# Redesigning an antibody Fv against an ArsR family regulator

The target is an ArsR family transcriptional regulator from an unclassified Methylobacterium.

Target sequence: MHKLAPSSLSRLRTLAATGPRFYQISVYMRRLETLGLVVGTGRARPAEDSAEYEITASGRQELIERYGAS

Starting Fv, numbered sequentially along each chain: VH: EVQLQQSGPGLVKPSQTLSLTCAISGDSVSSSSSRWNWIRQSPSRGLEWLGRTGYSSKWRNDYAVSVKSRITINPDTSKNQFSLQLNSVTPEDTAVYYCARAGLVDRGDIVYPRLDVWGQGTMVTVSS VL: QAVVTQPASVSGSPGQSITISCTGTSSYNIDDQPISWYQQHPGKAPKLIIYENSKRPSGISYRFSGSKSGNTASLTISGLQAEDEANYYCSSVGLFVSFGGGTKVTVL

Here is the predicted structure of the unmutated complex.
Amino acid sequence: MHKLAPSSLSRLRTLAATGPRFYQISVYMRRLETLGLVVGTGRARPAEDSAEYEITASGRQELIERYGAS
Amino acid sequence: EVQLQQSGPGLVKPSQTLSLTCAISGDSVSSSSSRWNWIRQSPSRGLEWLGRTGYSSKWRNDYAVSVKSRITINPDTSKNQFSLQLNSVTPEDTAVYYCARAGLVDRGDIVYPRLDVWGQGTMVTVSS
Amino acid sequence: QAVVTQPASVSGSPGQSITISCTGTSSYNIDDQPISWYQQHPGKAPKLIIYENSKRPSGISYRFSGSKSGNTASLTISGLQAEDEANYYCSSVGLFVSFGGGTKVTVL
Repeated sequence: MHKLAPSSLSRLRTLAATGPRFYQISVYMRRLETLGLVVGTGRARPAEDSAEYEITASGRQELIERYGAS
Repeated sequence: EVQLQQSGPGLVKPSQTLSLTCAISGDSVSSSSSRWNWIRQSPSRGLEWLGRTGYSSKWRNDYAVSVKSRITINPDTSKNQFSLQLNSVTPEDTAVYYCARAGLVDRGDIVYPRLDVWGQGTMVTVSS
Repeated sequence: QAVVTQPASVSGSPGQSITISCTGTSSYNIDDQPISWYQQHPGKAPKLIIYENSKRPSGISYRFSGSKSGNTASLTISGLQAEDEANYYCSSVGLFVSFGGGTKVTVL
């Protein structure tokens, strides 16, 4: 289980709930991407400094370990 | 106003498949702002979430670990319904089964699901 | 089974305030999770009364309030009335949905 800021964790939960979603490129999204919990889809909105992300299998496993079965 | 109407048999024999249907009015099963859940309730286990289906850019199903090997939830866009199939049932599957909508309240960067509409419930007894 | 803990029962007299706790475990922390509360009368489906820790859906009495501090969420019912006699469940919603064991509220 990784150490995640609340803002990173709530975005991870949101992506699990909604599917792919645009976010501003930020320290929170870069942290999730570095850990392999999200991945860019390849779409971007440069005028908004945003990219589209989606949750990975590792990202879903992180949520399972935190909030799933025990 | 969103309403959920359940249907299906209340008695199922052990080893058979439990099948229930939830009909939706006032919303679409394919709405990107809604997710469609099954929950059950028994005296021994209380309220237990079983799984959900939903559409965004594609259909995605999520199932509770405890039933993952036996459960299927299917949307039916033509009838605006979604179903539950639970295979190989035992008496421990006896419960009241509920369908429920999870509304996705969009607050900019964060979405928090909430189970804001529930079906009436279906008592299912698994007995010889 | 339960990853959050609620007292089995709470009672109060009409007009009093009562509080129901919902506490995560050492291995299941709810500090970062939005908590919902559901009311269930006998023979009826659960009804959402609090979401996102403290928000009330339209049509829910202001007598119901919710809060969360650290690993504990609380539901408070003020001005207790006979119709508040029901079971109350806390819930965390994310990839999976978890429910507490429920608290039976009795109005004396």

All structures and binding effects described here come from prediction rather than measurement.

## Step 1: heavy-chain Ile110→Met

Changing Ile110 to Met in CDR-H3 makes predicted affinity much lower. The isoleucine rests against target Ser10 and Arg11, whereas the variant cannot be placed reliably. A compact, branched side chain may suit this spot better than flexible methionine.

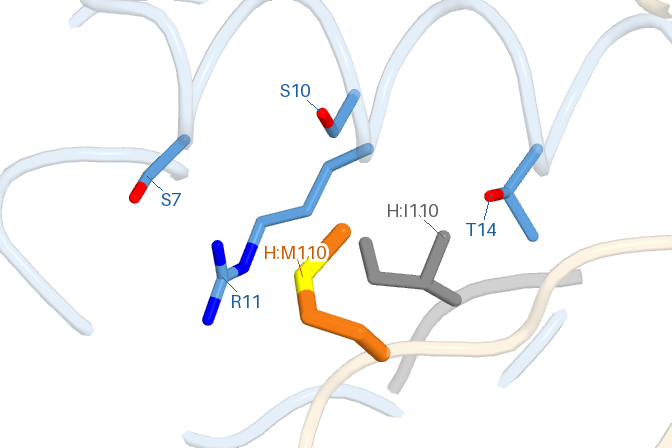
Heavy-chain Ile110→Met near target Ser7, Ser10, Arg11 and Thr14, with the old side chain gray, the new one orange and target residues blue. Here and below, any dashes link polar atoms that lie close in one sampled model; the text follows the consensus of the predictions, so the two can differ.

## Step 2: heavy-chain Leu104→Gln and light-chain Tyr28→Phe

With Gln104 in CDR-H3 and Phe28 in CDR-L1, predicted affinity is far lower. Leu104 grazes target Ala17, and Tyr28 lies against target Tyr67. The pair makes one site polar and removes a hydroxyl from the other, but no dependable pose emerges to show which matters.

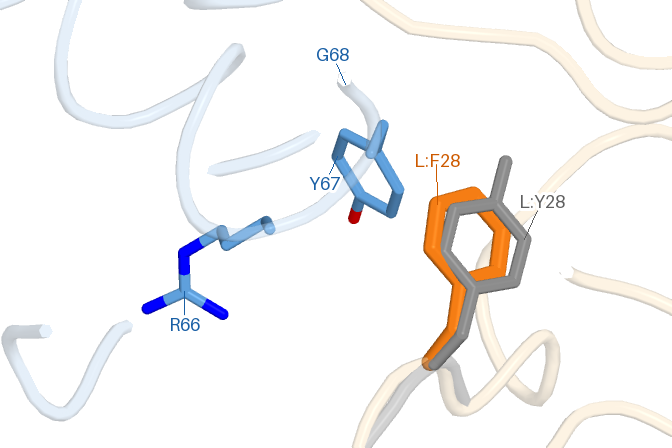
Light-chain Tyr28→Phe overlaid on the earlier pose, with target Arg66, Tyr67 and Gly68.

## Step 3: light-chain Gln33→Glu

Glu in place of Gln33 in CDR-L1 lowers predicted affinity sharply. The glutamine sits against target Tyr67; the variant's binding mode is uncertain. Since the two side chains are similar in shape, a charge beside the aromatic ring may be the problem.

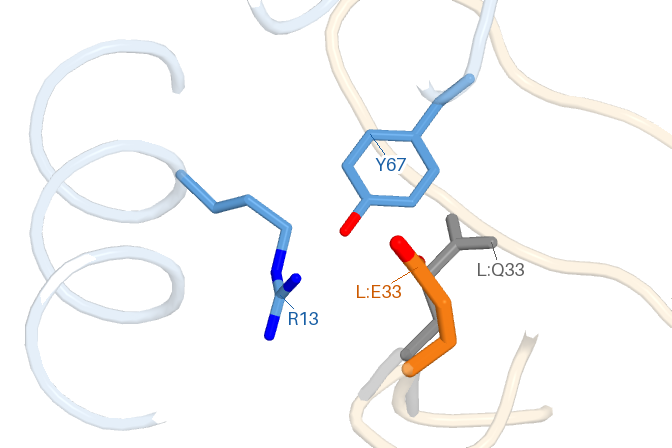
Light-chain Gln33→Glu overlaid on the earlier pose, with target Arg13 and Tyr67.

## Step 4: heavy-chain Arg60→Thr

Replacing Arg60 with Thr in CDR-H2 gives higher predicted affinity. The heavy-chain arginine presses against the target's own Arg60, bringing positive charges together. Threonine only brushes that residue and target Gly19 and Pro20, so relief of repulsion is a likely explanation.

Heavy-chain Arg52 also gains a hydrogen bond to the target Ala16 backbone, and heavy-chain Ser56 switches its bond from the backbone of target Thr18 to that of Pro20. This variant becomes the current lead.

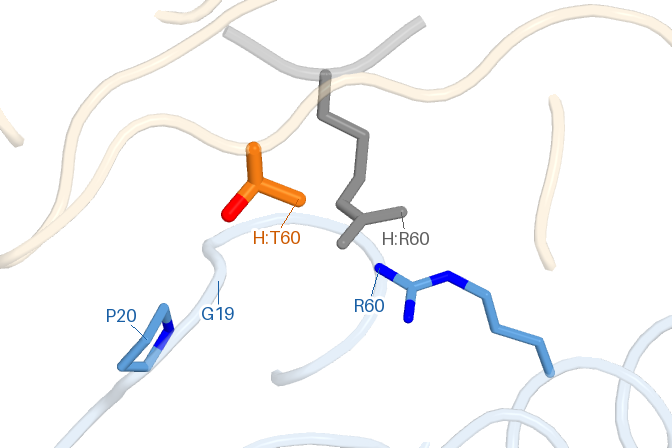
Heavy-chain Arg60→Thr with target Gly19, Pro20 and Arg60.

## Step 5: heavy-chain Arg52→Leu and light-chain Asp32→Asn

Combining Leu52 in CDR-H2 with Asn32 in CDR-L1 leaves predicted affinity far below the current lead's. Arg52 bonds to the target Ala16 backbone, while Asp32 forms a salt bridge and backbone hydrogen bond with target Arg13 and a hydrogen bond with Tyr67. Leucine's side chain cannot hydrogen-bond, and asparagine has no charge. Either loss could matter, and the variant has no trustworthy pose.

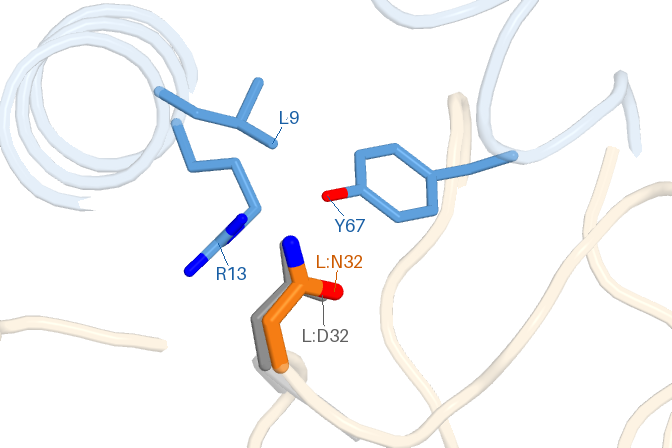
Light-chain Asp32→Asn overlaid on the earlier pose, with target Leu9, Arg13 and Tyr67.

## Step 6: heavy-chain Leu104→Tyr and light-chain Ser27→Arg

Tyr104 in CDR-H3 and Arg27 in CDR-L1 together raise predicted affinity. Leu104 only skims target Thr18, but the larger tyrosine settles against it. Ser27 lightly touches target Arg66, whereas arginine reaches the Glu65 backbone with a hydrogen bond. Both plausibly help by extending toward the target, although heavy-chain Val111 loses packing with target Thr14 and Thr18. Their contributions cannot be separated, and both join the current lead.

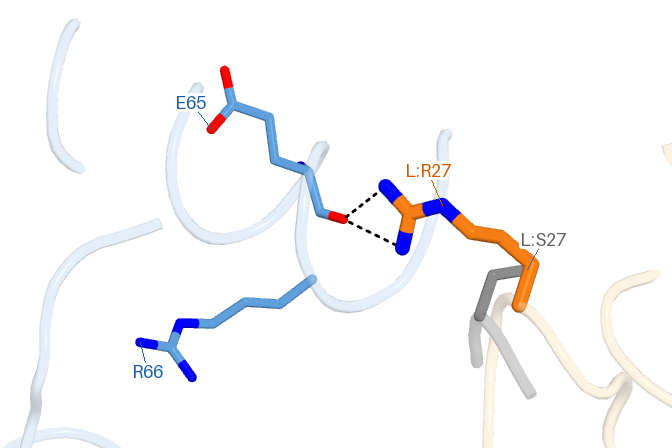
Light-chain Ser27→Arg with target Glu65 and Arg66.

## Step 7: heavy-chain Ser56→Ile and light-chain Tyr28→Glu

With Ile56 in CDR-H2 and Glu28 in CDR-L1, predicted affinity is much lower. Ser56 nestles against target Pro20 and bonds to its backbone; Tyr28 covers target Arg66, Tyr67 and Gly68. Losing either the small hydroxyl side chain or the broad ring could be responsible, but the variant's placement is too uncertain to tell.

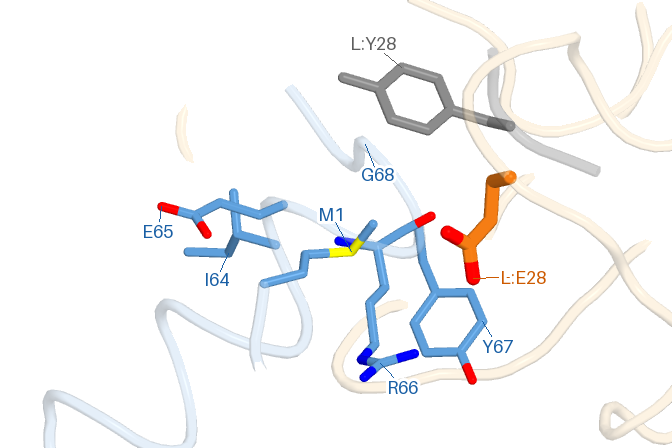
Light-chain Tyr28→Glu with target Met1 and Ile64 through Gly68.

## Step 8: heavy-chain Pro113→Leu

Changing Pro113 to Leu in CDR-H3 sharply lowers predicted affinity. Both residues lie against target Ala17. Heavy-chain Ile110 loses contact with target Arg11, but heavy-chain Val111 regains Thr18 and light-chain Phe96 regains Ile64. These exchanges do not explain so large a drop.

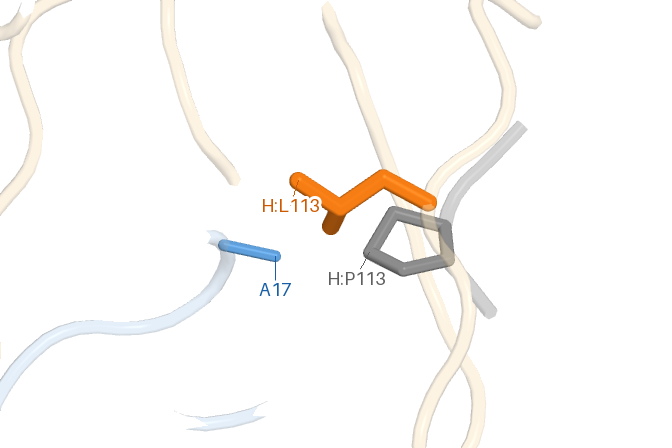
Heavy-chain Pro113→Leu with target Ala17.

## Step 9: heavy-chain Pro113→Trp

With Trp at position 113, predicted affinity is far lower. Proline's contact with target Ala17 gives way to an unresolved binding mode. The bulky indole may not fit, or the loop may need proline's restraint in this setting.

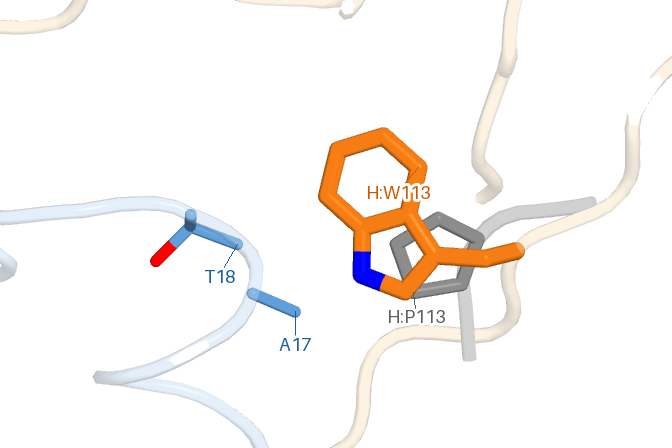
Heavy-chain Pro113→Trp with target Ala17 and Thr18.

## Step 10: light-chain Phe96→Met

Swapping Phe96 for Met in CDR-L3 gives lower predicted affinity. Both side chains meet target Ser70, so the contacts offer little explanation. A rigid ring may simply provide a better surface there.

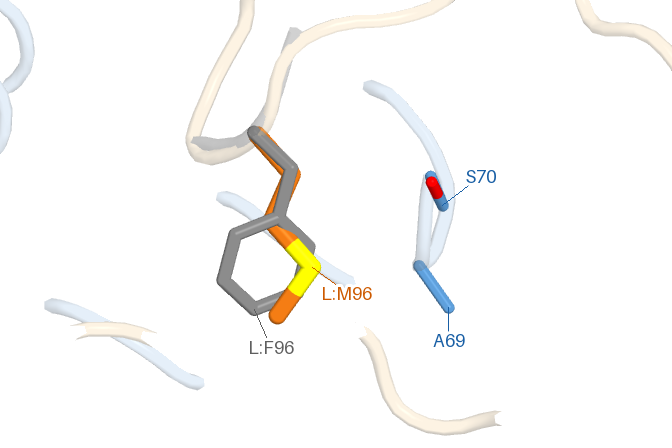
Light-chain Phe96→Met with target Ala69 and Ser70.

## Step 11: heavy-chain Ala102→Leu

For Ala102→Leu in CDR-H3, predicted affinity is higher. Alanine has no consistent target contact, and leucine only grazes Ala17. However, heavy-chain Arg52 now touches target Ala17 and bonds to its backbone. Heavy-chain Asp109 trades a hydrogen bond with target Tyr23 for one with the Gln24 backbone, while heavy-chain Ile110 loses its packing with Ser10 and Arg11. The benefit may therefore be indirect, through a reseated loop. Leu102 enters the current lead.

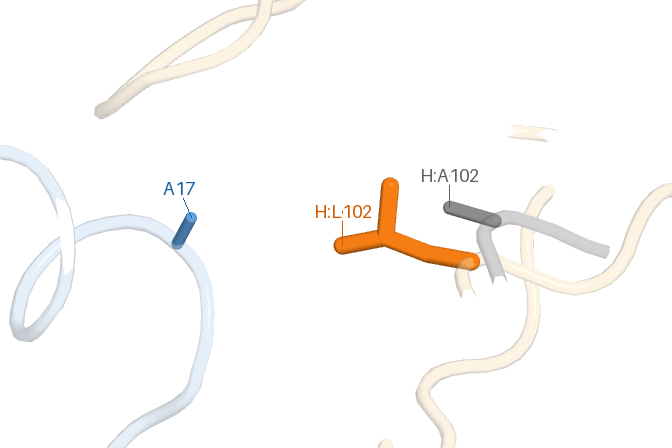
Heavy-chain Ala102→Leu with target Ala17.

## Step 12: heavy-chain Thr60→Ser and light-chain Leu95→Phe

Pairing Ser60 in CDR-H2 with Phe95 in CDR-L3 makes predicted affinity much lower. Serine gives up threonine's faint contact with target Gly19 and Pro20. Phenylalanine keeps leucine's contacts with target Ala16, Arg60 and Ile64 and adds Leu63. Meanwhile, heavy-chain Arg52 loses target Ala17, and heavy-chain Asp62 loses its salt bridge to target Arg60. The larger ring could be displacing its neighbors, but neither change is isolated.

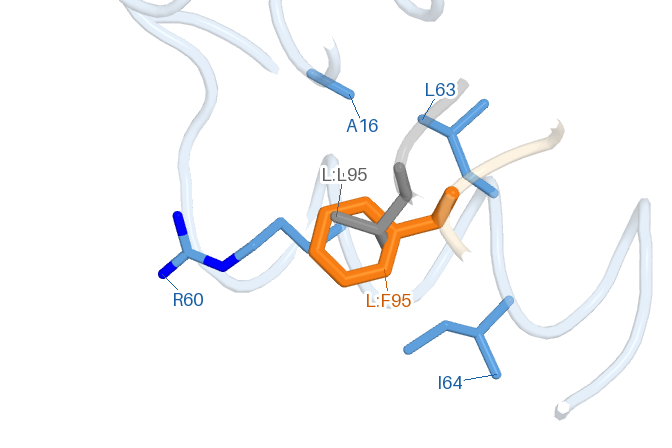
Light-chain Leu95→Phe with target Ala16, Arg60, Leu63 and Ile64.

## Step 13: light-chain Tyr28→His and Phe96→Met

His28 in CDR-L1 plus Met96 in CDR-L3 puts predicted affinity far below the current lead's. Histidine keeps target Tyr67 and Gly68 and adds a hydrogen bond to the Tyr67 backbone, but loses Arg66. Methionine only brushes target Ser70, where phenylalanine covers both Ala69 and Ser70. Reduced coverage of the target's tail may be the cause. Met96 alone is unfavorable in step 10, so the cost of His28 is unclear.

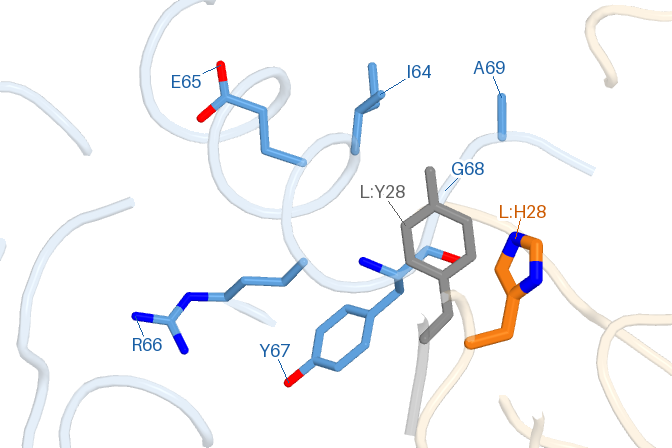
Light-chain Tyr28→His with target Ile64 through Ala69.

## Step 14: heavy-chain Pro113→Leu

Pro113→Leu, now made alongside Leu102, gives higher predicted affinity. Proline here only skims target Thr18, while leucine sits firmly against it. This apparently outweighs losing heavy-chain Arg35's bond to the Thr18 backbone and heavy-chain Asp62's salt bridge to target Arg60.

The only sequence difference from step 8 is Leu102, which may position the loop so that Leu113 meets Thr18 instead of Ala17. The variant becomes the current lead.

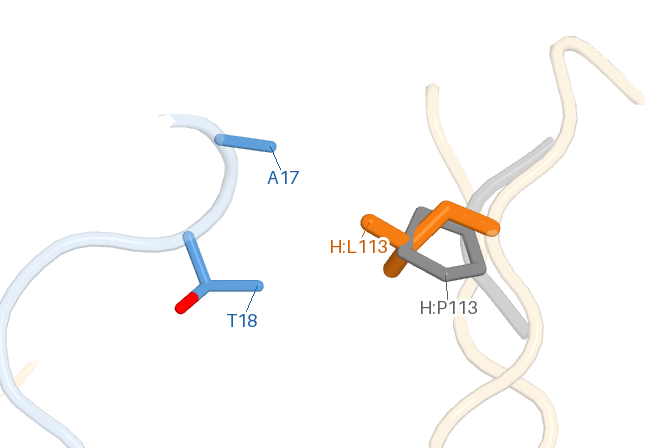
Heavy-chain Pro113→Leu with target Ala17 and Thr18.

## Step 15: heavy-chain Ser57→Lys

Lys in place of Ser57 in CDR-H2 leaves predicted affinity much lower. Serine hydrogen-bonds to target Glu52, but the longer lysine lands against target Arg43. Charge repulsion and the lost bond probably both contribute, and heavy-chain Lys58 also loses contact with target Pro20.

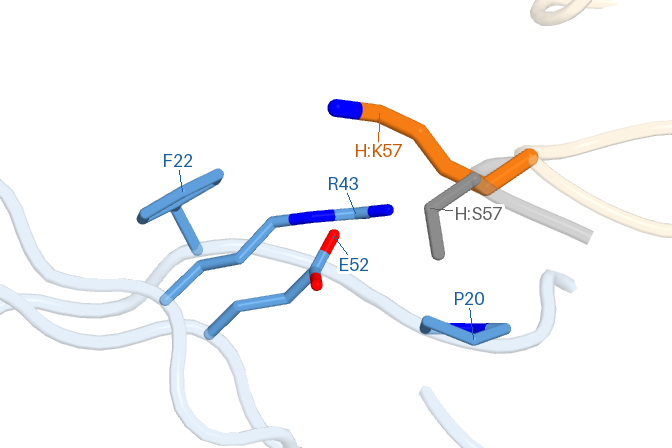
Heavy-chain Ser57→Lys with target Pro20, Phe22, Arg43 and Glu52.

## The resulting design

The best design comes from step 14 and carries heavy-chain Arg60→Thr, Ala102→Leu, Leu104→Tyr and Pro113→Leu, plus light-chain Ser27→Arg. Its predicted affinity is much higher than the starting Fv's, and its interface is modelled with confidence.

Final sequence: VH: EVQLQQSGPGLVKPSQTLSLTCAISGDSVSSSSSRWNWIRQSPSRGLEWLGRTGYSSKWTNDYAVSVKSRITINPDTSKNQFSLQLNSVTPEDTAVYYCARLGYVDRGDIVYLRLDVWGQGTMVTVSS VL: QAVVTQPASVSGSPGQSITISCTGTSRYNIDDQPISWYQQHPGKAPKLIIYENSKRPSGISYRFSGSKSGNTASLTISGLQAEDEANYYCSSVGLFVSFGGGTKVTVL

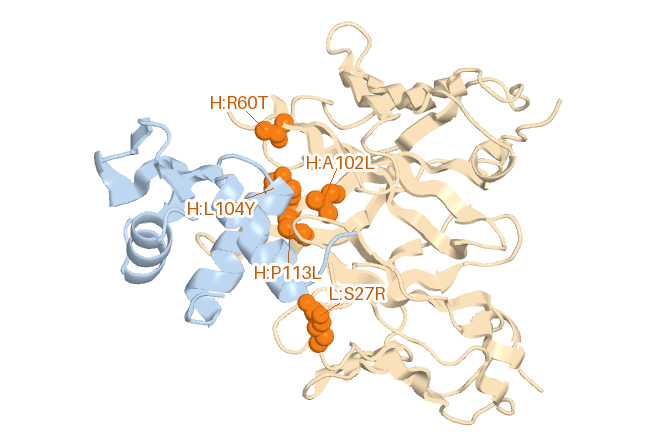
The final complex, with the target pale blue, the binder pale orange and side chains that differ from the start as orange spheres.

## What this target wants

Around target Ala16 to Thr18, the predictions favor hydrogen-bond donors and nonpolar packing. Heavy-chain Arg35 and Arg52 bond to the backbone, while Tyr104 and Leu113 cover Thr18, with Leu113 helping only when Leu102 is present.

Nearby, the modelled interface relies on complementary charges and short polar side chains. Heavy-chain Asp106, Asp109 and Lys58 pair with target Arg21, Arg11 and Glu54, respectively, and heavy-chain Ser56 and Ser57 bond to Pro20 and Glu52.

At the target's C-terminal end, the predictions favor keeping aromatic light-chain Tyr28 and Phe96, Asp32 and neutral Gln33 beside target Tyr67, and Leu95 against Leu63 and Ile64, although several of these are tested only in pairs.

They disfavor positive charge at heavy-chain positions 57 and 60, which face target arginines, negative charge at light-chain 33, methionine at heavy-chain 110 or light-chain 96, and tryptophan at heavy-chain 113 in the one background tried.